A proline near the end of the target's chain offers a small, rigid, nonpolar ring for a binder to lean on. The target is a response regulator from Bacillaceae, possibly a single domain of it, and the binder is a nanobody. Every structure and effect described here is a model's prediction, plausible but untested by experiment.

Target sequence: MSTEPCVYVIEEEPAHSMLLSYHIEKLGFKVKQFESATAFFSSSPSAVHYVIASDNLSDMDNLTFCTKIKDTYHQAQLLITTTSTKGKTCTSCQDINHIYKPFSIQTLYEVVSNTFKIPVTK

Starting nanobody: QVQLQESGGGLVQAGGSLRLSCAASGRTSSLKIVGWFRQAPGKEREFVAAINLNVPLTNYADSVKGRFTISRDNAKNTVYLQMNSLKPEDTAVYYCAAMRWAGPPSSFEYWGQGTQVTVSS

Here is the predicted structure of the unmutated complex.
């Protein structure tokens, strides 16, 4: 039997968290939501493969968050939601994909599938 | 728990067309992604195309893009691969595969027995 892959959604704004989680579930993933970086890390999940996180969490800056994910869960695929202008990236967090708000639902599907390397993208 | 059966293979001249079908039975409501793979003699199995059953996403290997189309019927129990402009290098056994949860290609857990496609020059 295959394992159930879980996408961890870390987003403190409840309406956005619910919208993201709904669409990620439609895409075919199990979703677990956290309202803060601290809540996520305190839960100490044993296996983390897929993370979607806001770049504006109030309890941890994005650079610190990305670094801690890479150090703790080095194989995790990380997608950052951002309102920053395109072309701005975290210099210490190589190979991190970003999705820029506002985005369409179709763009969300394509970016998530590409970031998580599922077979409905190249 | 899920059974996949391919059909529609056969012999066709180069430039011709075939449509493959993948019929799913059993607990099919759990499936999220269906794909087609192919394996030519002496070569490794390679990805051909995939369709997400819940959202409007498809994907194709570069070697078939523009010539092959993956689709599903309204009943959602059958997935099709329409193969046009066939070339001798498309000759292979074609396999249908499915996964219950989205994931990498290793997550394809259900496989059909395969159907032979032979393209003569």
């Amino acid at each position: 039997m295959s394992t159930e892959p879980c996408v961890y959604v870390i987003e403190e704004e409840p309406a956005h968290s619910m919208l993201l989680s709904y669409h990620i579930e439609k895409l075919g993933f199990k979703v677990k939501q956290f309202e803060s970086a601290t809540a996520f890390f305190s839960s100490s999940p044993s296996a983390v493969h897929y993370v979607i996180a806001s770049d504006n969490l109030s309890d941890m800056d994005n650079l610190t968050f990305c670094t801690k994910i890479k150090d703790t869960y080095h194989q995790a695929q990380l997608l950052i939601t951002t309102t920053s202008t395109k072309g701005k990236t975290c210099t210490s967090c190589q190979d991190i994909n970003h999705i820029y708000k506002p985005f369409s639902i179709q763009t969300l599907y394509e970016v998530v599938s590409n970031t998580f390397k599922i077979p409905v993208t190249k | 728990q899920v059974q996949l059966q391919e059909s529609g293979g056969g012999l066709v001249q180069a430039g011709g067309s075939l449509r493959l079908s993948c019929a799913a039975s059993g607990r099919t409501s759990s499936l999220k992604i269906v794909g087609w793979f192919r394996q030519a003699p002496g070569k490794e199995r390679e990805f051909v195309a995939a369709i997400n059953l819940n959202v409007p996403l498809t994907n194709y290997a570069d070697s078939v893009k523009g010539r092959f189309t993956i689709s599903r019927d309204n009943a959602k129990n059958t997935v099709y691969l329409q193969m046009n402009s066939l070339k001798p290098e498309d000759t292979a056994v074609y396999y249908c595969a499915a996964m219950r949860w989205a994931g990498p290609p290793s997550s394809f857990e259900y496989w059909g027995q395969g159907t032979q496609v032979t393209v003569s020059s």

Numbering runs sequentially along each chain and follows no antibody scheme. The proline is the target's P119, in a tail that continues through V120 and T121. The site also takes in a helix end and loop from K26 to F29, a helix bearing Q106 and Y109, and the N-terminus. Each mutant is made from, and compared with, the best design so far, called the template. At first, that is the starting nanobody.

If A to V at position 102 is introduced, the predicted verdict for binding is impairment. In CDR3, the binder's A102 lies against the target's G28, F29 and I118 and shares a backbone hydrogen bond with G28. With valine, the model finds no convincing placement for the nanobody, so there are no new contacts to explain the loss. Alanine stays.

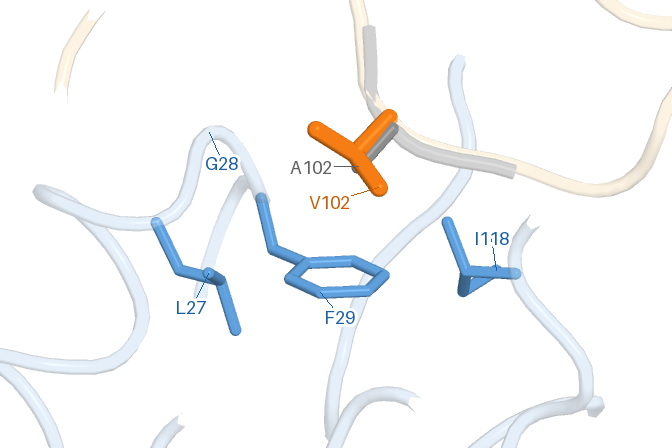
A to V at position 102 beside target L27, G28, F29 and I118, with the old side chain gray, the new one orange and target residues blue. Only one of the repeated predictions is pictured each time, with dashes for its possible hydrogen bonds; the discussion ignores those that don't recur across predictions.

Modelled binding after L to Y at position 57 deteriorates. The binder's L57, in CDR2, rests on the target's V120, a pairing of two aliphatic side chains. The tyrosine mutant has no reliable docking arrangement. Perhaps a long, rigid ring with a polar tip fits poorly here, and the template keeps leucine.

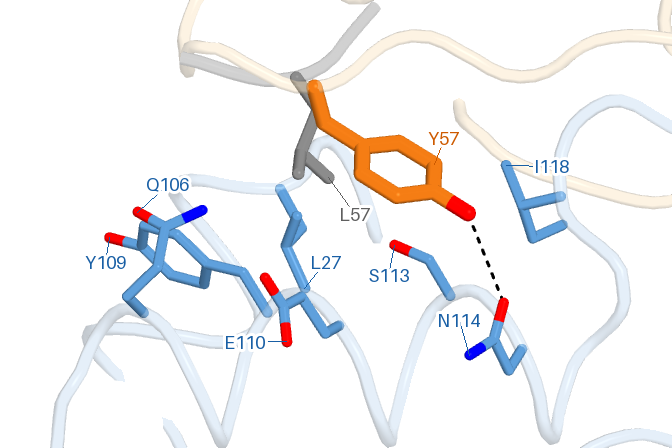
L to Y at position 57, near target Q106, Y109, E110 and S113.

The variant with K to T at position 32 is expected to associate more readily than the template. This CDR1 residue touches the target's G28 both before and after the swap. Threonine is shorter and uncharged, but the unchanged partner leaves the gain unexplained. This mutant becomes the template.

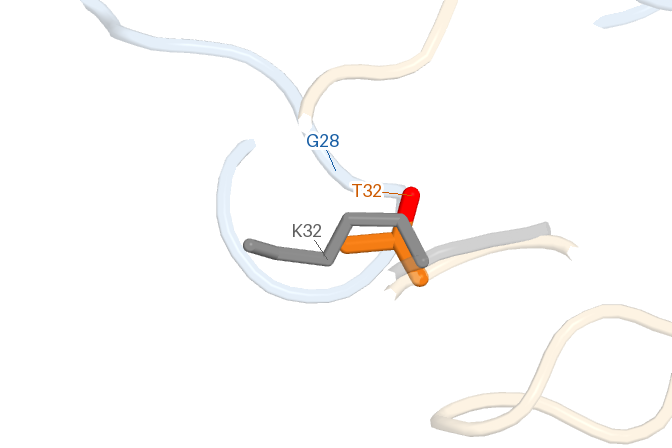
K to T at position 32, with target G28.

Changing A to V at position 102, now alongside the binder's T32, seems to hurt predicted binding. Valine keeps alanine's contacts with the target's G28 and F29 and adds I118, but the backbone hydrogen bond to G28 disappears. A side chain that branches close to the backbone may shift the loop, at a cost that the extra packing does not repay in this setting. The template is unchanged.

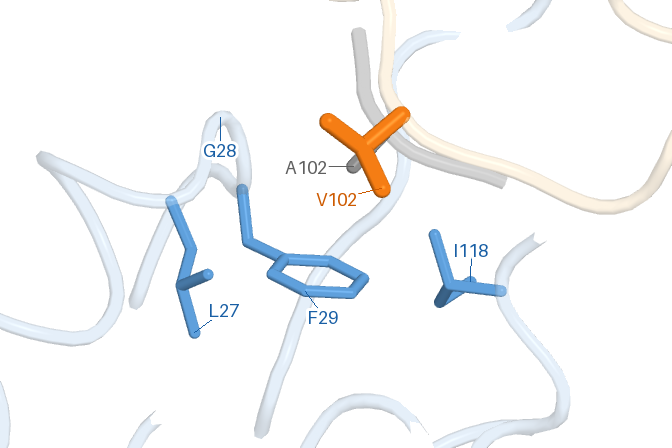
A to V at position 102, with target L27, G28, F29 and I118.

With V to M at position 55, the computed verdict is severe impairment. The binder's V55, in CDR2, nestles against the target's K26 and Y109. Methionine is also nonpolar, yet the model can no longer settle on a complex. This suggests that shape matters here, and that a long, flexible chain is a poor substitute for a compact one. Valine remains.

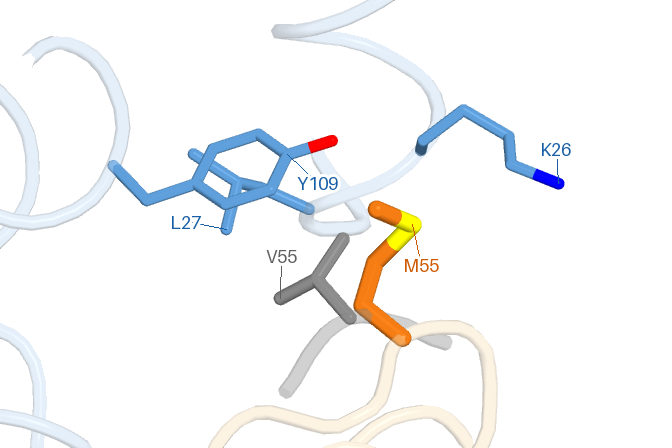
V to M at position 55, with target K26, L27 and Y109.

After V to L at position 55, T to Y at position 58 and P to W at position 104, predicted binding deteriorates. The nanobody docks differently. Its residue 55 leaves the target's K26 and Y109 for P5, G28 and F29. Residue 58, which only grazed the target's T121 and K122, now makes a backbone hydrogen bond with I118. Residue 104 goes from brushing the target's Y50 and tail to lying against H49 and P119. No single swap can be blamed, and none is kept.

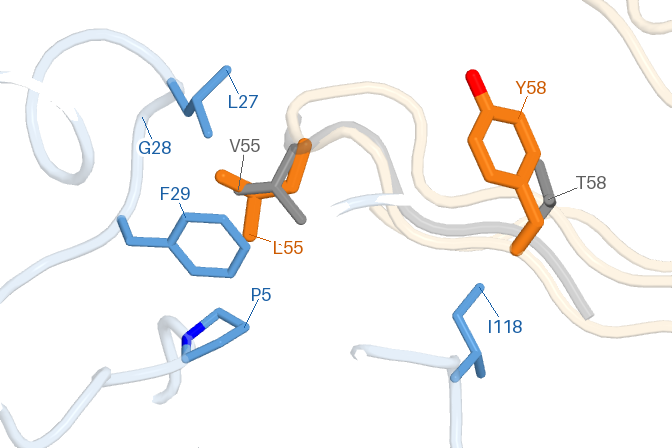
V to L at position 55 and T to Y at position 58, with the old binder overlaid on the new pose near target P5, G28, F29 and I118.

The mutant combining N to H at position 52, N to R at position 54 and A to V at position 102 is predicted to associate more readily than the template. In CDR2, H52 preserves asparagine's hydrogen bond to the backbone of the target's L27 and its contact with V120, while also packing against L27. The binder's R54 trades a hydrogen bond to the target's K26 backbone for packing on that residue. Its V102 again gives up the bond to the target's G28 and reaches I118.

Elsewhere, the binder's I33 picks up the target's P119, while its T32, N59 and W101 lose packing on the target's G28, P119 and K30, respectively. Valine alone was unfavorable, so the gain presumably depends on one or both CDR2 swaps, though their shares cannot be separated. All three enter the template.

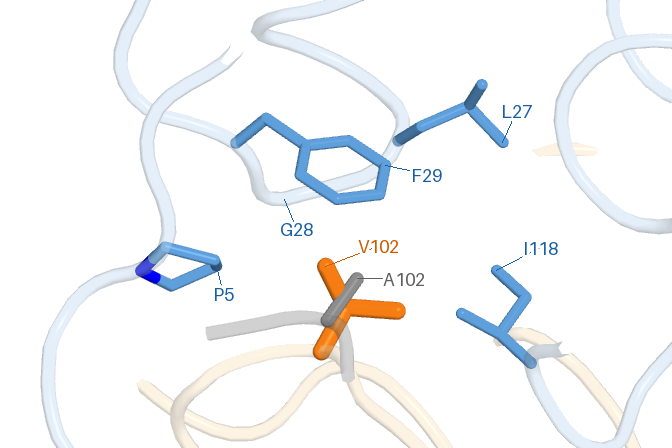
A to V at position 102, with target P5, L27, G28, F29 and I118.

Swapping V to I at position 55 appears to hurt binding in the model. Isoleucine retains the target's K26 and Y109 and adds L27. However, the binder's neighboring R54 and P56 lose their packing on the target's K26 and Y109, respectively. Even one extra carbon may nudge the loop away, which fits the poor showing of the other larger residues here. The template keeps valine.

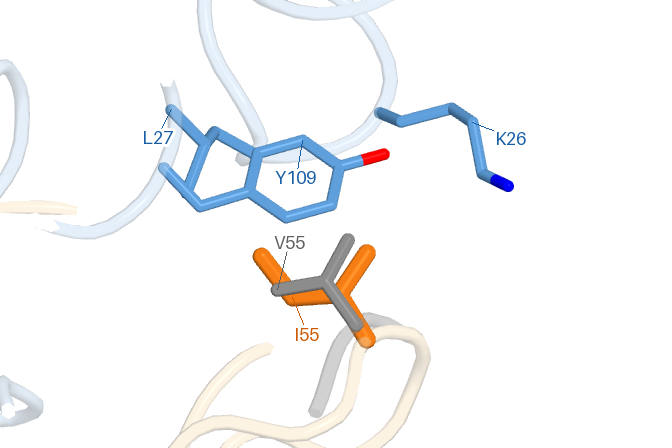
V to I at position 55, with target K26, L27 and Y109.

If V to W at position 102 is introduced, the forecast for binding is heavy impairment. Valine sits on the target's G28, F29 and I118. Tryptophan leaves G28, spreads to L27 and S113, and hydrogen bonds to the backbone of F116. Meanwhile the binder's I33, H52 and L57 all let go of the target's V120, which the binder's F47 meets instead. The large ring probably makes room for itself at the expense of the grip on the tail, and the swap is dropped.

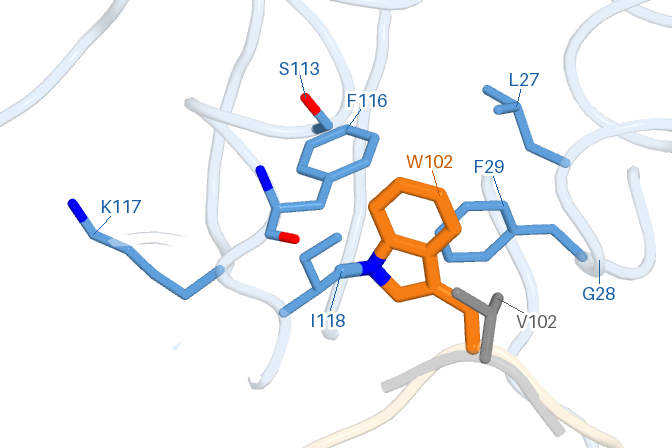
V to W at position 102, with target L27, G28, F29, S113, F116 and I118.

Computed binding after P to L at position 56, R to I at position 100 and W to D at position 101 deteriorates. The nanobody again takes a different orientation. Its P56 had a backbone hydrogen bond to the target's Q106 and lay against Y109, whereas leucine bonds backbone to backbone with L27 and touches L27 and S113. Binder residue 100 only skims the target's S2 in either form. The binder's W101 covered the target's S2 through P5, while aspartate scarcely reaches M1 and S2. Losing proline's rigidity or tryptophan's broad face could each matter, but neither is isolated. The template stands.

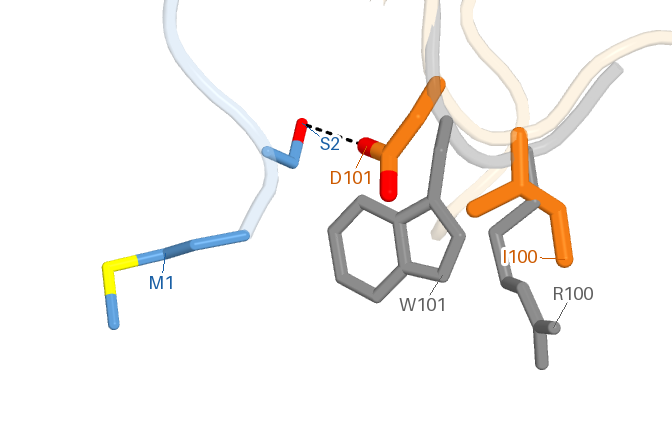
W to D at position 101 and R to I at position 100, with the old binder overlaid on the new pose near target M1 and S2.

The variant with G to D at position 103 is expected to associate far less readily than the template. This CDR3 glycine makes only glancing contact with the target's K117, I118 and P119. Aspartate touches the target's P5 and hydrogen bonds to Y50, which the binder's P104 now also contacts. Yet the binder's F108 comes off the target's P119. The loop may need glycine's conformational freedom, or the site may be too sheltered for a charge. Glycine stays.

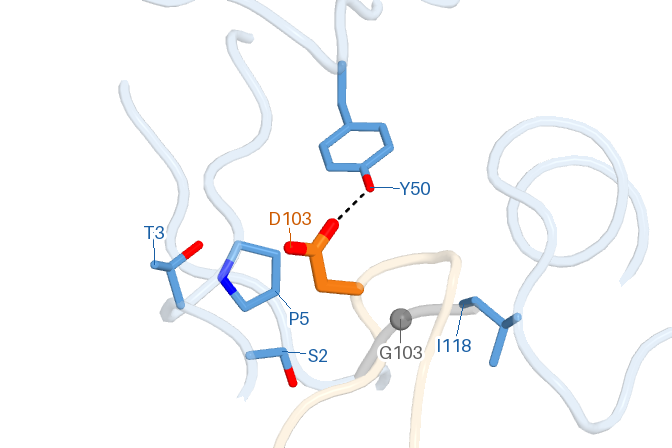
G to D at position 103, with target S2, T3, P5, Y50 and I118.

Changing T to K at position 32 seems to help predicted binding. By now the binder's threonine hardly touches the target's L27 and G28. The longer lysine restores packing on G28, although the binder's I33 loses the target's P119. This reverses the earlier favorable swap, suggesting that the preference here depends on what occupies positions 52, 54 and 102. Lysine returns to the template.

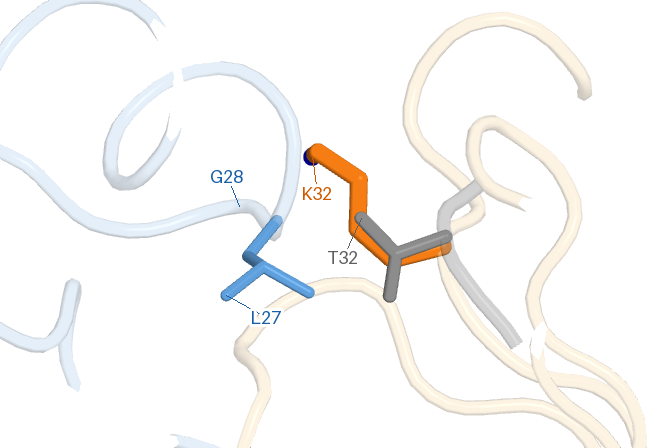
T to K at position 32, with target L27 and G28.

With M to A at position 99, the modelled verdict is severe impairment. The binder's M99, in CDR3, presses against the target's P119, and the alanine mutant yields no trustworthy complex. A methyl group is presumably too short to cover the proline ring, and it may also give CDR3 less support. Methionine is retained.

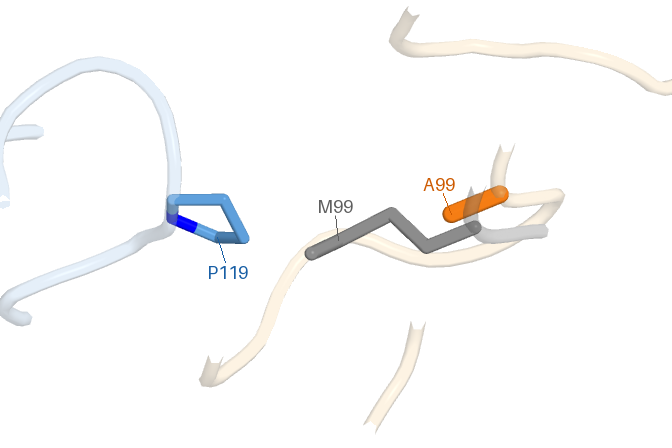
M to A at position 99, with target P119.

Predicted binding after N to T at position 59 deteriorates sharply. The binder's N59, in CDR2, hydrogen bonds to the target's backbone at P119 and T121 and lies along V120 and T121. Threonine keeps the T121 bond and the V120 contact but loses the rest, while the binder's I33 regains the target's P119. An amide can donate and accept hydrogen bonds through separate atoms, a span that the shorter hydroxyl probably cannot match. Asparagine remains.

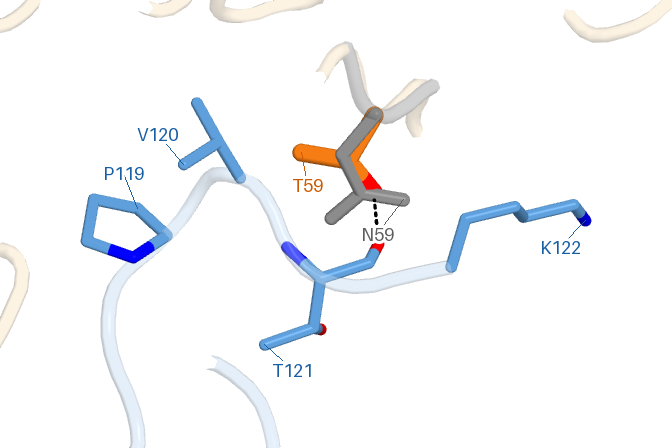
N to T at position 59, with target P119, V120, T121 and K122.

The mutant with S to E at position 107 is computed to associate less readily than the template. Neither residue at this CDR3 position makes lasting contact with the target. The binder's I33 gains the target's P119 and its N59 loses packing on T121, but these distant shifts offer no clear explanation. The template keeps serine.

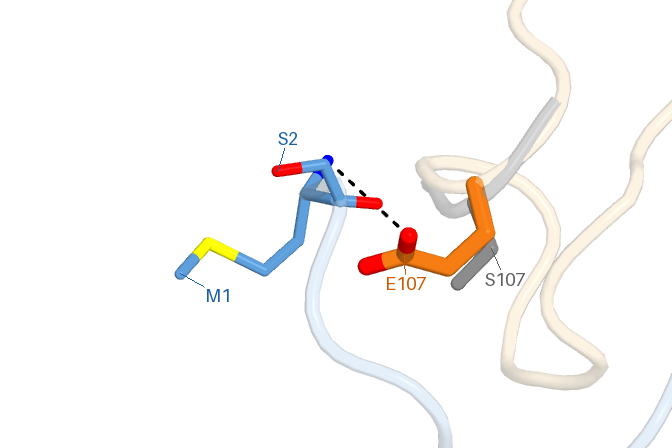
S to E at position 107, with target M1 and S2.

Swapping H to M at position 52 seems to hurt modelled binding badly. Methionine still touches the target's L27 but loses both the hydrogen bond to its backbone and the contact with V120, and the binder's I33 again picks up the target's P119. Asparagine and histidine can both donate a side-chain hydrogen bond and methionine cannot, which likely accounts for much of the loss. Histidine stays.

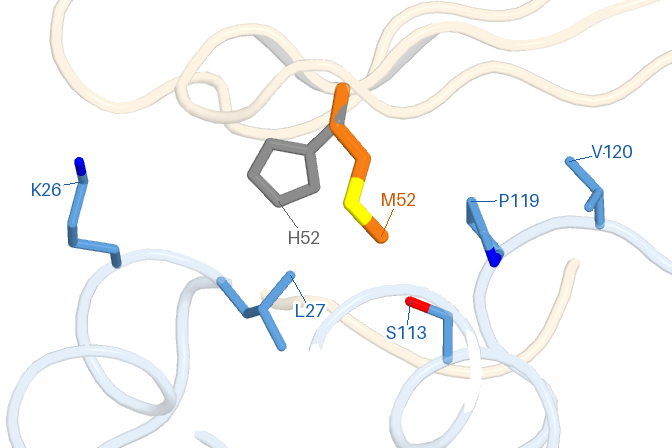
H to M at position 52, with target K26, L27, P119 and V120.

The best design overall is the template formed when lysine returned to position 32. It differs from the start by N to H at position 52, N to R at position 54 and A to V at position 102. It is predicted to bind far better than the starting nanobody, and the model is confident of its interface.

Final nanobody: QVQLQESGGGLVQAGGSLRLSCAASGRTSSLKIVGWFRQAPGKEREFVAAIHLRVPLTNYADSVKGRFTISRDNAKNTVYLQMNSLKPEDTAVYYCAAMRWVGPPSSFEYWGQGTQVTVSS

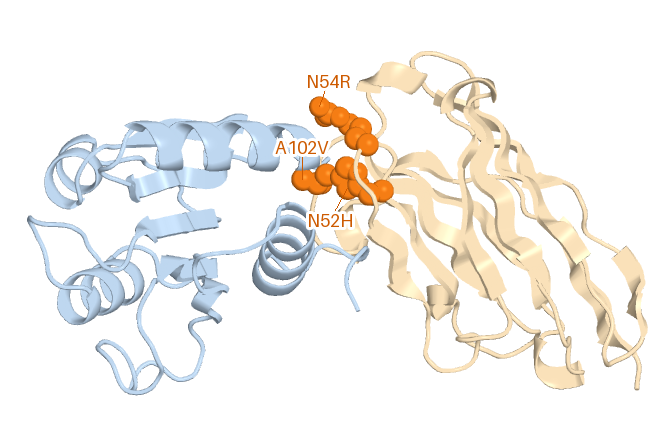
The whole final complex, with the target pale blue, the binder pale orange and side chains that differ from the start as orange spheres.

The predictions favor a binder that holds the target's tail with nonpolar side chains and reaches its exposed backbone with polar ones. The binder's M99 and F108 cover the target's P119, while its I33, H52 and L57 gather around V120. A hydrogen bond donor at binder position 52 serves the target's L27 backbone, and asparagine at binder position 59 secures the backbone of P119 and T121.

Around that core, the model prefers the binder's compact V55 and P56 against the target's Y109, and its broad W101 over the target's N-terminus. Binder position 102 suits a small nonpolar residue, with valine favored only in company with H52 and R54, the same setting in which lysine is preferred at position 32. The predictions argue against bulkier residues at binder positions 55 and 57, tryptophan at 102, alanine at 99, and acidic residues at 103 or 107. They also warn against new contacts that come at the cost of the hold on the target's P119 and V120.